Scientist: The target is a DUF4936 family protein from Undibacterium, with the sequence: MDCYIYYKAPEASSRQVQVCVQRLFRYLLDHHAVMNNAPLQMPILQRRPESEHGVQTWMEVYRNIPENFAHLAQDAAIASGIIEFLVGDRRLEYFIDADGN

The starting minibinder is: GELRAARERILLERGGERLFRENPEYREPFRRLMRRFDEDKDMFLDMVIERGGLKVPVVADDPEETELYRRIFQALRPVFEELRREREAARRAQ

Computed backbone of the complex, before any changes:
Amino acid sequence: MDCYIYYKAPEASSRQVQVCVQRLFRYLLDHHAVMNNAPLQMPILQRRPESEHGVQTWMEVYRNIPENFAHLAQDAAIASGIIEFLVGDRRLEYFIDADGN
Amino acid sequence: GELRAARERILLERGGERLFRENPEYREPFRRLMRRFDEDKDMFLDMVIERGGLKVPVVADDPEETELYRRIFQALRPVFEELRREREAARRAQ
């Protein structure tokens, strides 16, 4: 099962978002290994190339995560300092492969 | 933008119509999927149409609904593959 987390932030905050996400991923990598006795797969940060009204959309991609991932991801987001740069909500969706088991 | 999303919606609906002729039980689940598309047009398809394959949204605590989504997405794979190619071509042009 995969997790996609997406949100909007001002274009002017692009560097700060990236710095916060580096901390966020570090937090997750450190805490996931302890809690689940296995390393988290390297997460991916993507940014949509389009911006609307000086606002960019960002997406974090997490693969093969456990069912309790949402709580850890929220803790990591708070610890990272990213929340204060967001415009609107930080949204989370779970996905599975159409062809996978 | 909005014009691309409108076209993408029409293509998905036409694919769904063909599916419903043989599988009427998919009609209501497909309508629920199209509501999610309408709420998050660009982001929904970006999450569904990934370079690593076709991703199906999970309905929390409803594995039967999630399985219906999987079967719908498998049946509509040619439509989703066309949309993925179009979005990738649009990105390279920018």
């Amino acid at each position: 099962m995969d997790c996609y987390i997406y949100y909007k932030a001002p274009e002017a905050s692009s560097r700060q978002v990236q710095v916060c996400v580096q901390r966020l991923f570090r937090y997750l990598l450190d805490h996931h290994a302890v809690m689940n006795n296995a390393p988290l797969q390297m997460p991916i940060l993507q940014r949509r190339p389009e911006s609307e009204h000086g606002v960019q959309t960002w997406m974090e991609v997490y693969r093969n995560i456990p069912e309790n991932f949402a709580h850890l991801a929220q803790d990591a987001a708070i610890a990272s300092g990213i929340i204060e740069f967001l415009v609107g909500d930080r949204r989370l969706e779970y996905f599975i492969d159409a062809d996978g088991n | 933008g909005e014009l691309r999303a409108a076209r993408e919606r029409i293509l998905l609906e036409r694919g769904g119509e063909r599916l419903f002729r043989e599988n009427p039980e998919y009609r209501e689940p497909f309508r629920r999927l199209m509501r999610r598309f309408d709420e998050d047009k660009d982001m929904f398809l970006d999450m569904v149409i990934e370079r690593g394959g076709l991703k199906v949204p999970v309905v929390a605590d409803d594995p039967e609904e999630t399985e219906l989504y999987r079967r719908i997405f498998q049946a509509l794979r040619p439509v989703f593959e066309e949309l993925r190619r179009e979005r990738e071509a649009a990105r390279r042009a920018q």

Colleague: Every structure and outcome here is a computed prediction, with nothing measured in a lab.

Scientist: Binder V48 grazes target F95, E50 bonds with target Y4 and R63, and V56 pairs backbones with target I96. What would V48L/E50M/V56Y do to binding?

Colleague: It would probably weaken greatly. No reliable pose emerges, so contacts cannot explain why.

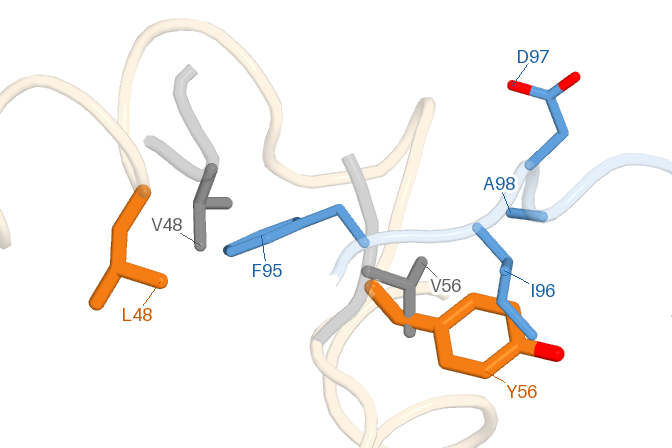
V56Y/V48L near target F95, I96 and A98, with old side chains gray, new ones orange and target residues blue. Each close-up shows one of several predicted models, with close polar atoms joined by dashes; the description keeps to bonds found in a majority of the models.

Scientist: Binder R70 and Q74 hydrogen-bond to the target's backbone around A98, and R77 pairs with its D99. Would R70H/Q74W/R77K be an upgrade?

Colleague: No, a large predicted downgrade. The binder's placement becomes uncertain, perhaps because the replacements cannot reproduce those polar bonds.

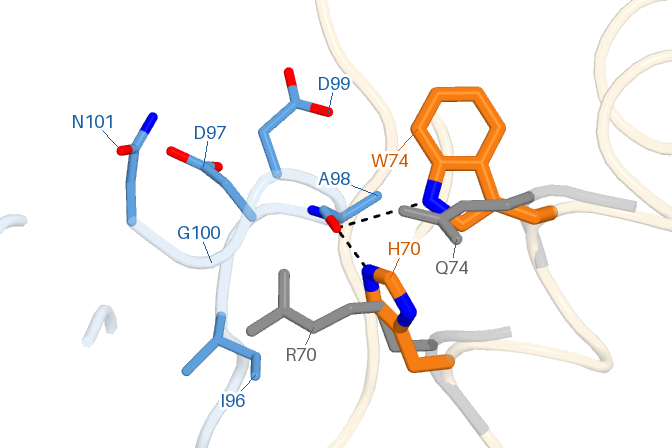
R70H/Q74W beside target D97, A98, D99 and G100.

Scientist: Binder D46 and R87 lie by target R48, and E50 holds target Y4 and R63. Does D46Y/E50L/R87E hurt or help?

Colleague: It likely hurts. Y46 hydrogen-bonds to target Q46, but L50 and E87 make no lasting contact. The lost salt bridges may outweigh that gain.

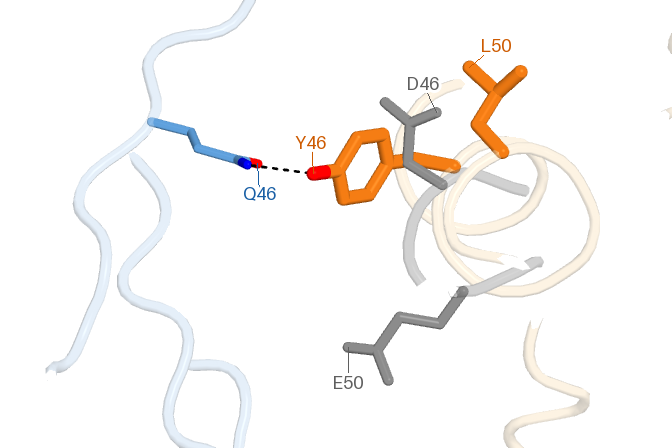
D46Y/E50L near target Q46, with the old binder overlaid on the new pose.

Scientist: Binder E22 is off the interface, E50 holds target Y4 and R63, and K55 bridges target D2 and D97. What would E22R/E50D/K55R do?

Colleague: Binding would likely improve, and this becomes the reference. R22 stays uninvolved, D50 keeps the glutamate's contacts, and R55 keeps its bridges while adding a hydrogen bond to target Y4. Binder R51, F37 and F44 now reach target D2, E93 and F95, respectively. Arginine's branched tip may enrich the polar network, though no edit is isolated.

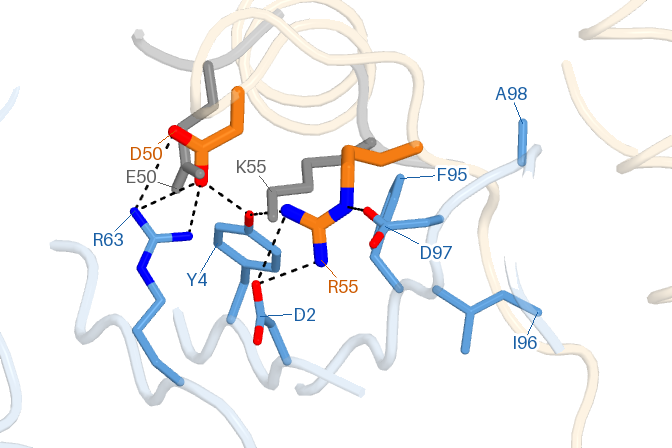
K55R/E50D among target D2, Y4, R63 and D97.

Scientist: Binder M43 and M47 cover the target's sheet around Y6, and R51 pairs with its D2. Would M43P/M47R/R51K be an upgrade?

Colleague: No, a predicted downgrade. R47 gains a salt bridge to target E93, but P43 retains only target R48, and K51 disengages. Proline may also distort the third helix.

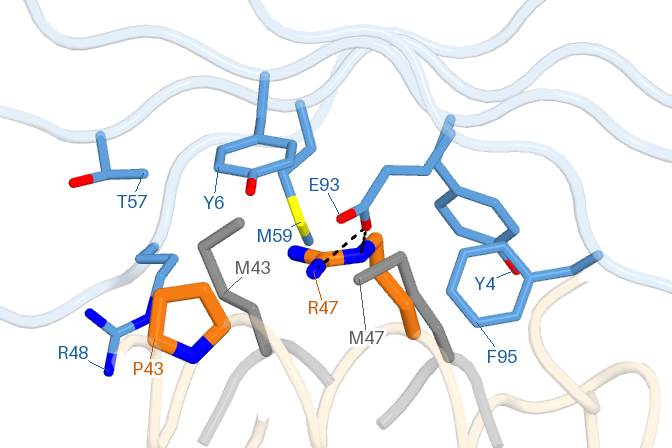
M47R/M43P against target Y4, Y6, R48 and E93.

Scientist: Binder D50 and R51 bridge to target R63 and D2, while R70 bonds to target A98's backbone. Does D50N/R51G/R70P hurt or help?

Colleague: It is expected to hurt. N50 only brushes R63, G51 loses contact, and P70 touches A98 without bonding. Removing the charged groups probably loosens this region.

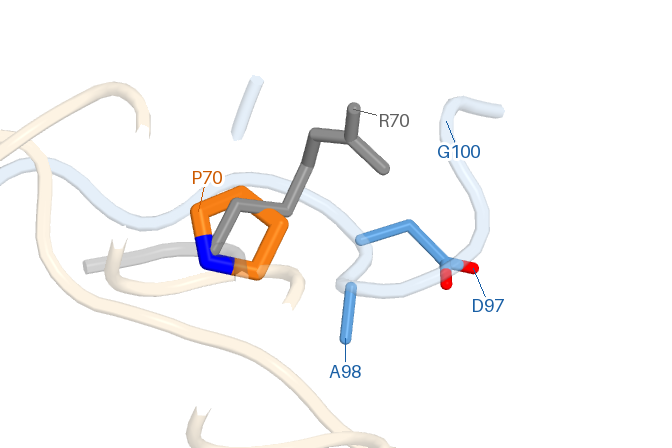
R70P beside target D97, A98 and G100.

Scientist: Binder D50 holds target Y4 and R63, while L54 and V56 lie along target A98 and I96. What happens with D50F/L54E/V56A?

Colleague: Binding probably weakens. F50 rests against target Y4, Q46 and V61 without polar bonds. E54 and A56 keep their backbone pairing but lose their packing, suggesting that these side chains contribute too.

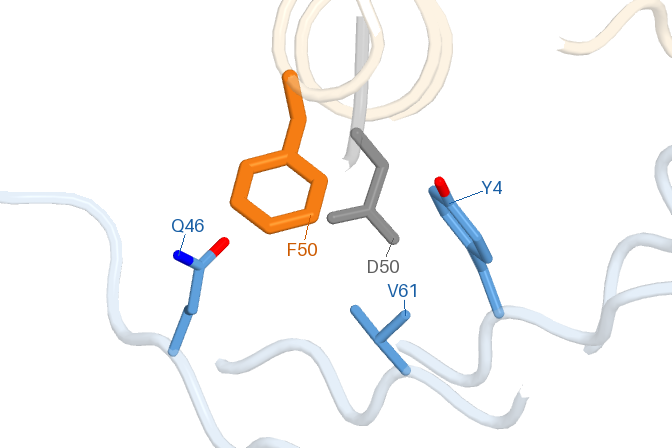
D50F near target Y4, Q46 and V61, with the old binder overlaid on the new pose.

Scientist: Binder G1, R4 and L45 have no stable target contacts. Would G1S/R4Q/L45I be an upgrade?

Colleague: Yes, a predicted upgrade, and it becomes the reference. S1's backbone hydrogen-bonds to the target's E50, while Q4 and I45 remain uninvolved. Glycine could offer a backbone bond too, so the contacts explain little.

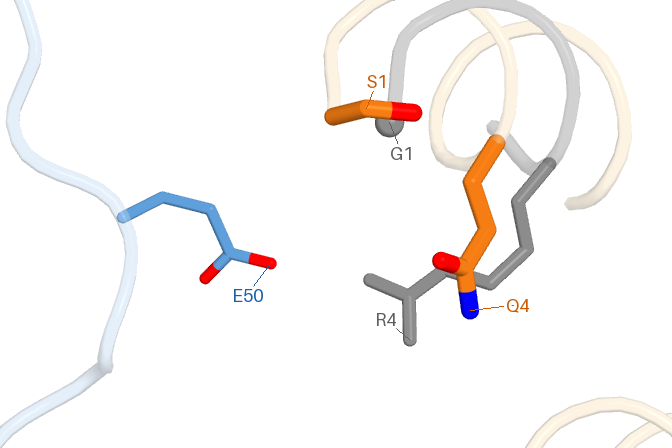
G1S/R4Q near target E50, with the old binder overlaid on the new pose.

Scientist: Binder D40, D50 and R77 form salt bridges with target R91, R63 and D99. Does D40F/D50K/R77Y hurt or help?

Colleague: It hurts badly in the prediction. F40 meets target Y6 and T57, K50 turns to target D97, and Y77 disengages. The new contacts apparently cannot replace the original charge pairs.

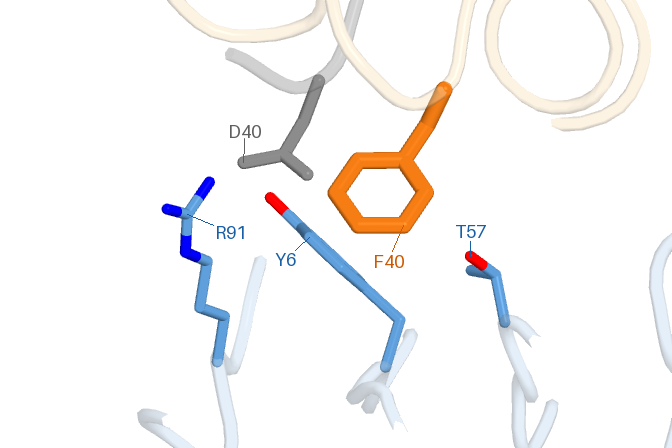
D40F beside target Y6, T57 and R91.

Scientist: Binder M43 nestles among target Y6, R48, T57 and M59, while G52 and A60 lack partners. What would M43P/G52D/A60E do?

Colleague: Binding would likely fall sharply. D52 pairs with target R63 and E60 touches target Y94, but P43 keeps only Y6. Proline lacks methionine's reach, which may be the cost.

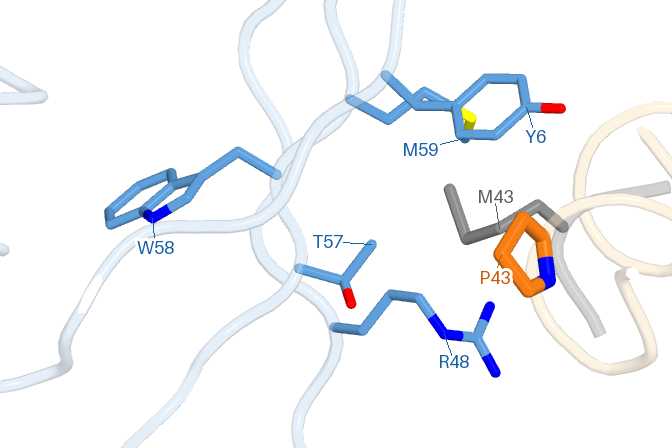
M43P against target Y6, R48, T57 and M59.

Scientist: Binder R14 and R21 are off the interface, and R51 contacts target D2 and R63. Is R14E/R21A/R51P an upgrade?

Colleague: No, a steep modelled downgrade. None of the replacements holds the target. Losing the D2 bridge or stiffening the loop could be responsible, though the first-helix edits may contribute.

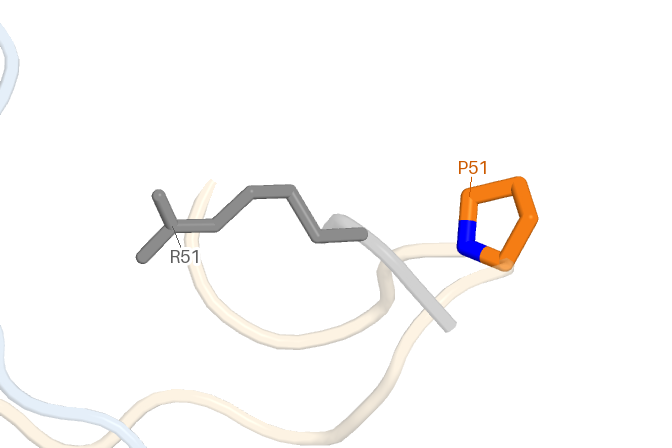
R51P, with the old binder overlaid on the new pose and no target residue close enough to draw.

Scientist: Binder M47 sits on target Y4, Y6, E93 and F95, with L54 and V56 along target A98 and I96. Does M47G/L54I/V56A hurt or help?

Colleague: It likely hurts severely. I54 adds backbone bonding to target D99, but G47 scarcely reaches the aromatic rings and A56 loses its packing. Less hydrophobic surface is presumably buried.

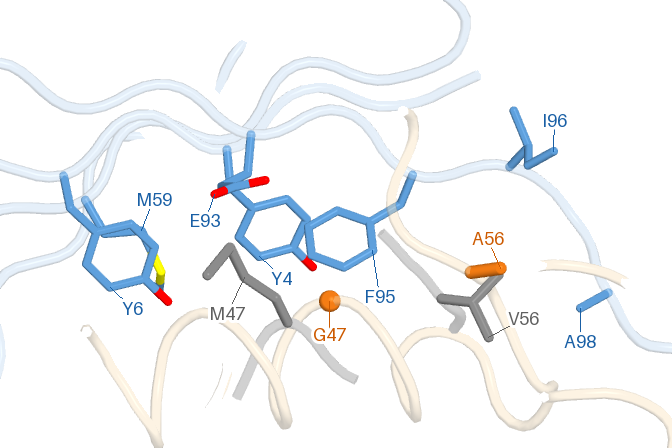
V56A/M47G against target Y4, Y6, F95 and I96.

Scientist: Binder M47 covers those rings, D50 holds target Y4 and R63, and R70 bonds to target A98. What would M47L/D50T/R70H do?

Colleague: Binding would probably weaken greatly. H70 preserves its bond, but L47 trades target Y6 and E93 for M59. T50 disengages and binder R51 loses target D2, suggesting that the loop's contacts depend on each other.

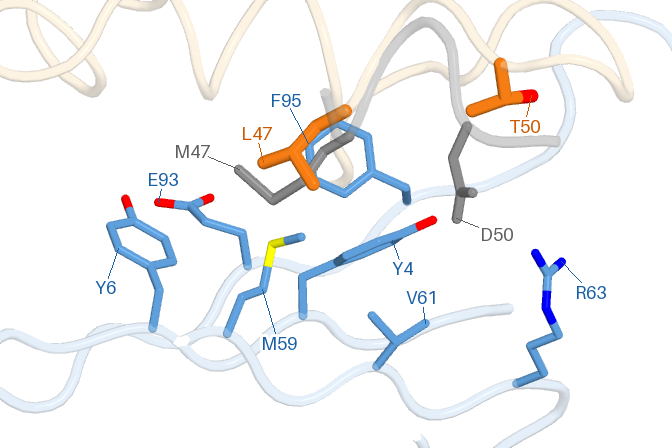
M47L/D50T near target Y4, Y6, M59 and R63.

Scientist: Binder R31 has no partner, V48 grazes target F95, and R55 links target D2, Y4, F95 and D97. Is R31E/V48I/R55L an upgrade?

Colleague: No, a major predicted downgrade. E31 and I48 make no lasting contact. L55 leans on Y4 and F95 but cannot supply arginine's polar bonds, the likeliest loss.

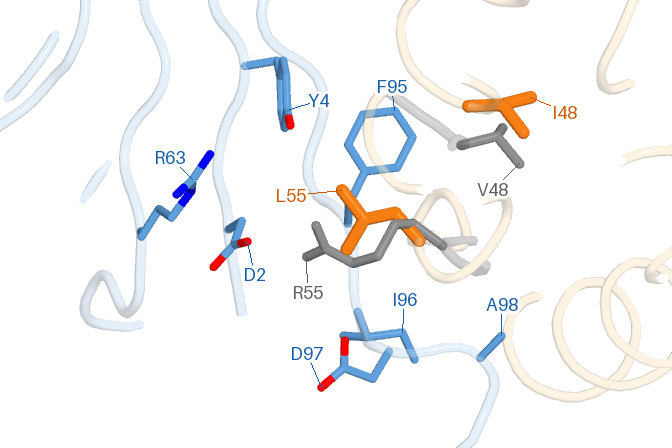
R55L/V48I among target D2, Y4, F95 and D97.

Scientist: Binder F37 and L54 rest on target E93 and A98, and T66 skims target I96. Does F37H/L54M/T66Y hurt or help?

Colleague: It probably hurts. H37 hydrogen-bonds to E93, M54 keeps its contacts, and Y66 presses on I96. Yet binder R36 loses its E93 bridge and V56 its I96 packing, so the newcomers may displace useful partners.

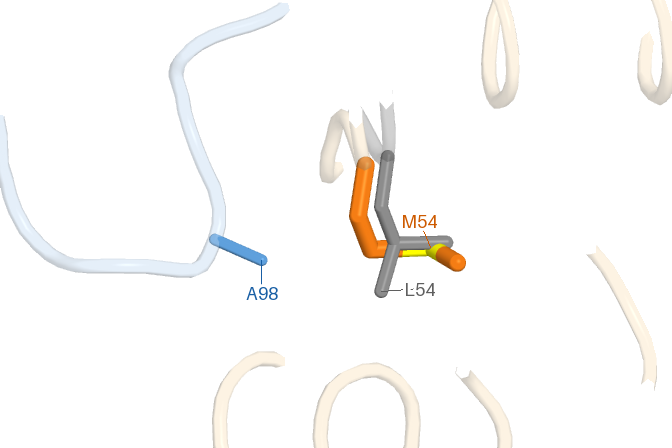
L54M beside target A98.

Scientist: Binder D50, L54 and R77 engage target R63, A98 and D99. What happens with D50R/L54V/R77K?

Colleague: Predicted binding drops steeply. K77 keeps its bridge, and V54 only its backbone bond. R50 reaches target D2, which binder R51 loses, and puts positive charge beside R63, probably causing repulsion.

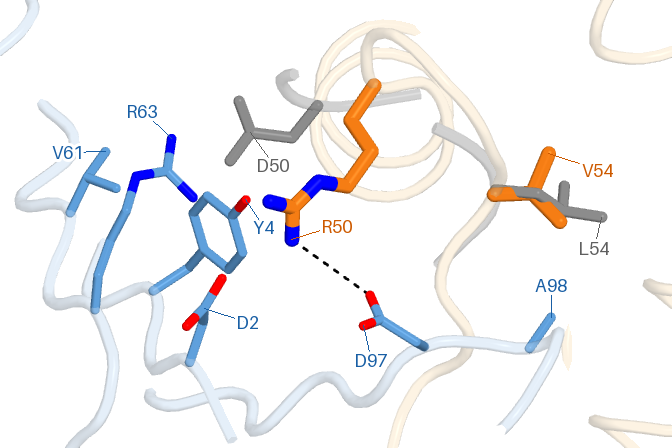
D50R/L54V near target D2, R63 and A98.

Scientist: Binder R51 and R77 pair with target D2 and D99, while R87 sits near the like-charged target R48. Would R51T/R77L/R87N be an upgrade?

Colleague: No, a large computed downgrade. T51 touches target Y4, L77 hardly meets D99, and N87 is clear of R48. Any relief from repulsion seems too small to repay the lost bridges.

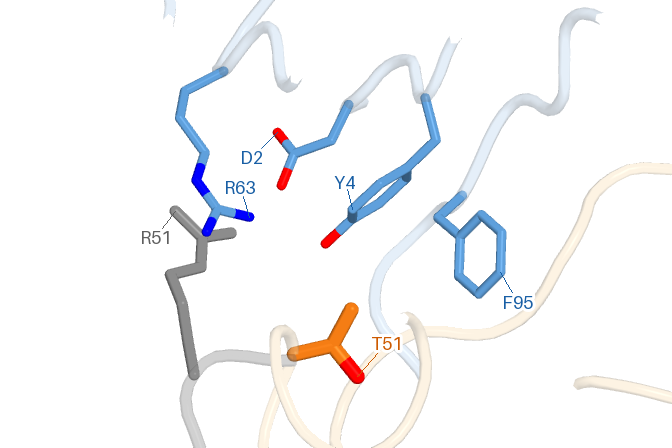
R51T among target D2, Y4, R63 and F95.

Scientist: Binder L54 and R70 both hold target A98, with R87 near target R48. Does L54M/R70V/R87K hurt or help?

Colleague: It likely hurts. M54 keeps its contacts and K87 has none. V70 still touches A98, but its side chain cannot hydrogen-bond, which may explain part of the decline.

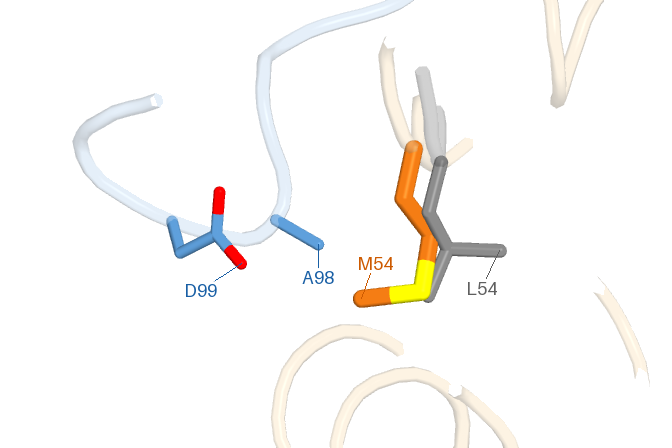
L54M beside target A98 and D99.

Scientist: Binder R36 bonds with target R91 and E93, while F37 and L54 rest on target E93 and A98. What would R36M/F37Y/L54K do?

Colleague: Binding would probably be far weaker. M36 merely brushes E93, Y37 disengages, and K54 keeps only its backbone bond. Binder E39 takes over R91 from D40, suggesting that this patch shifts.

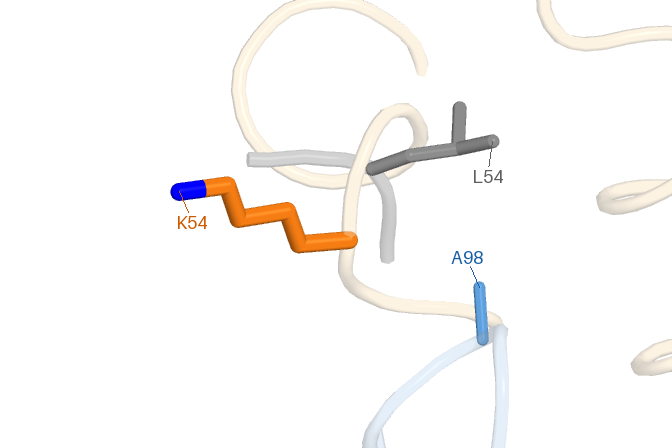
L54K beside target A98.

Scientist: Which design is best overall?

Colleague: The reference carrying E22R/E50D/K55R and G1S/R4Q/L45I. It has a confidently modelled interface and is predicted to bind far better than the start: SELQAARERILLERGGERLFRRNPEYREPFRRLMRRFDEDKDMFIDMVIDRGGLRVPVVADDPEETELYRRIFQALRPVFEELRREREAARRAQ

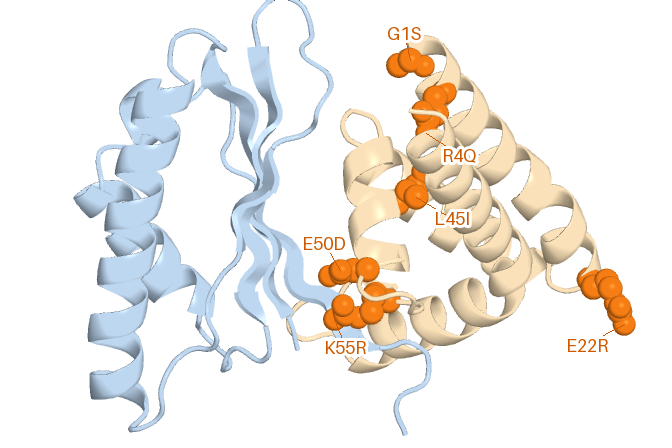
The final complex, with the target pale blue, the binder pale orange and side chains that differ from the start as orange spheres.

Scientist: What does this target want from a binder?

Colleague: The edits came in groups, so each position's role is an inference. The predictions favor backbone pairing of binder L54, V56 and V58 with target A98, I96 and Y94, supported by hydrophobic side chains. They also favor long, flexible methionines at binder 43 and 47, covering the target's sheet around Y4, Y6 and F95.

Around that core, they favor matched charges. The binder's acids at 40, 46 and 50 face target R91, R48 and R63. Its arginines at 36, 51, 55 and 77 serve target E93, D2, D97 and D99, and a hydrogen-bond donor at 70 meets the backbone of target A98.

They disfavor proline or glycine at these contact positions, removing or reversing the charge at binder 50, and trading established salt bridges for hydrophobic bulk.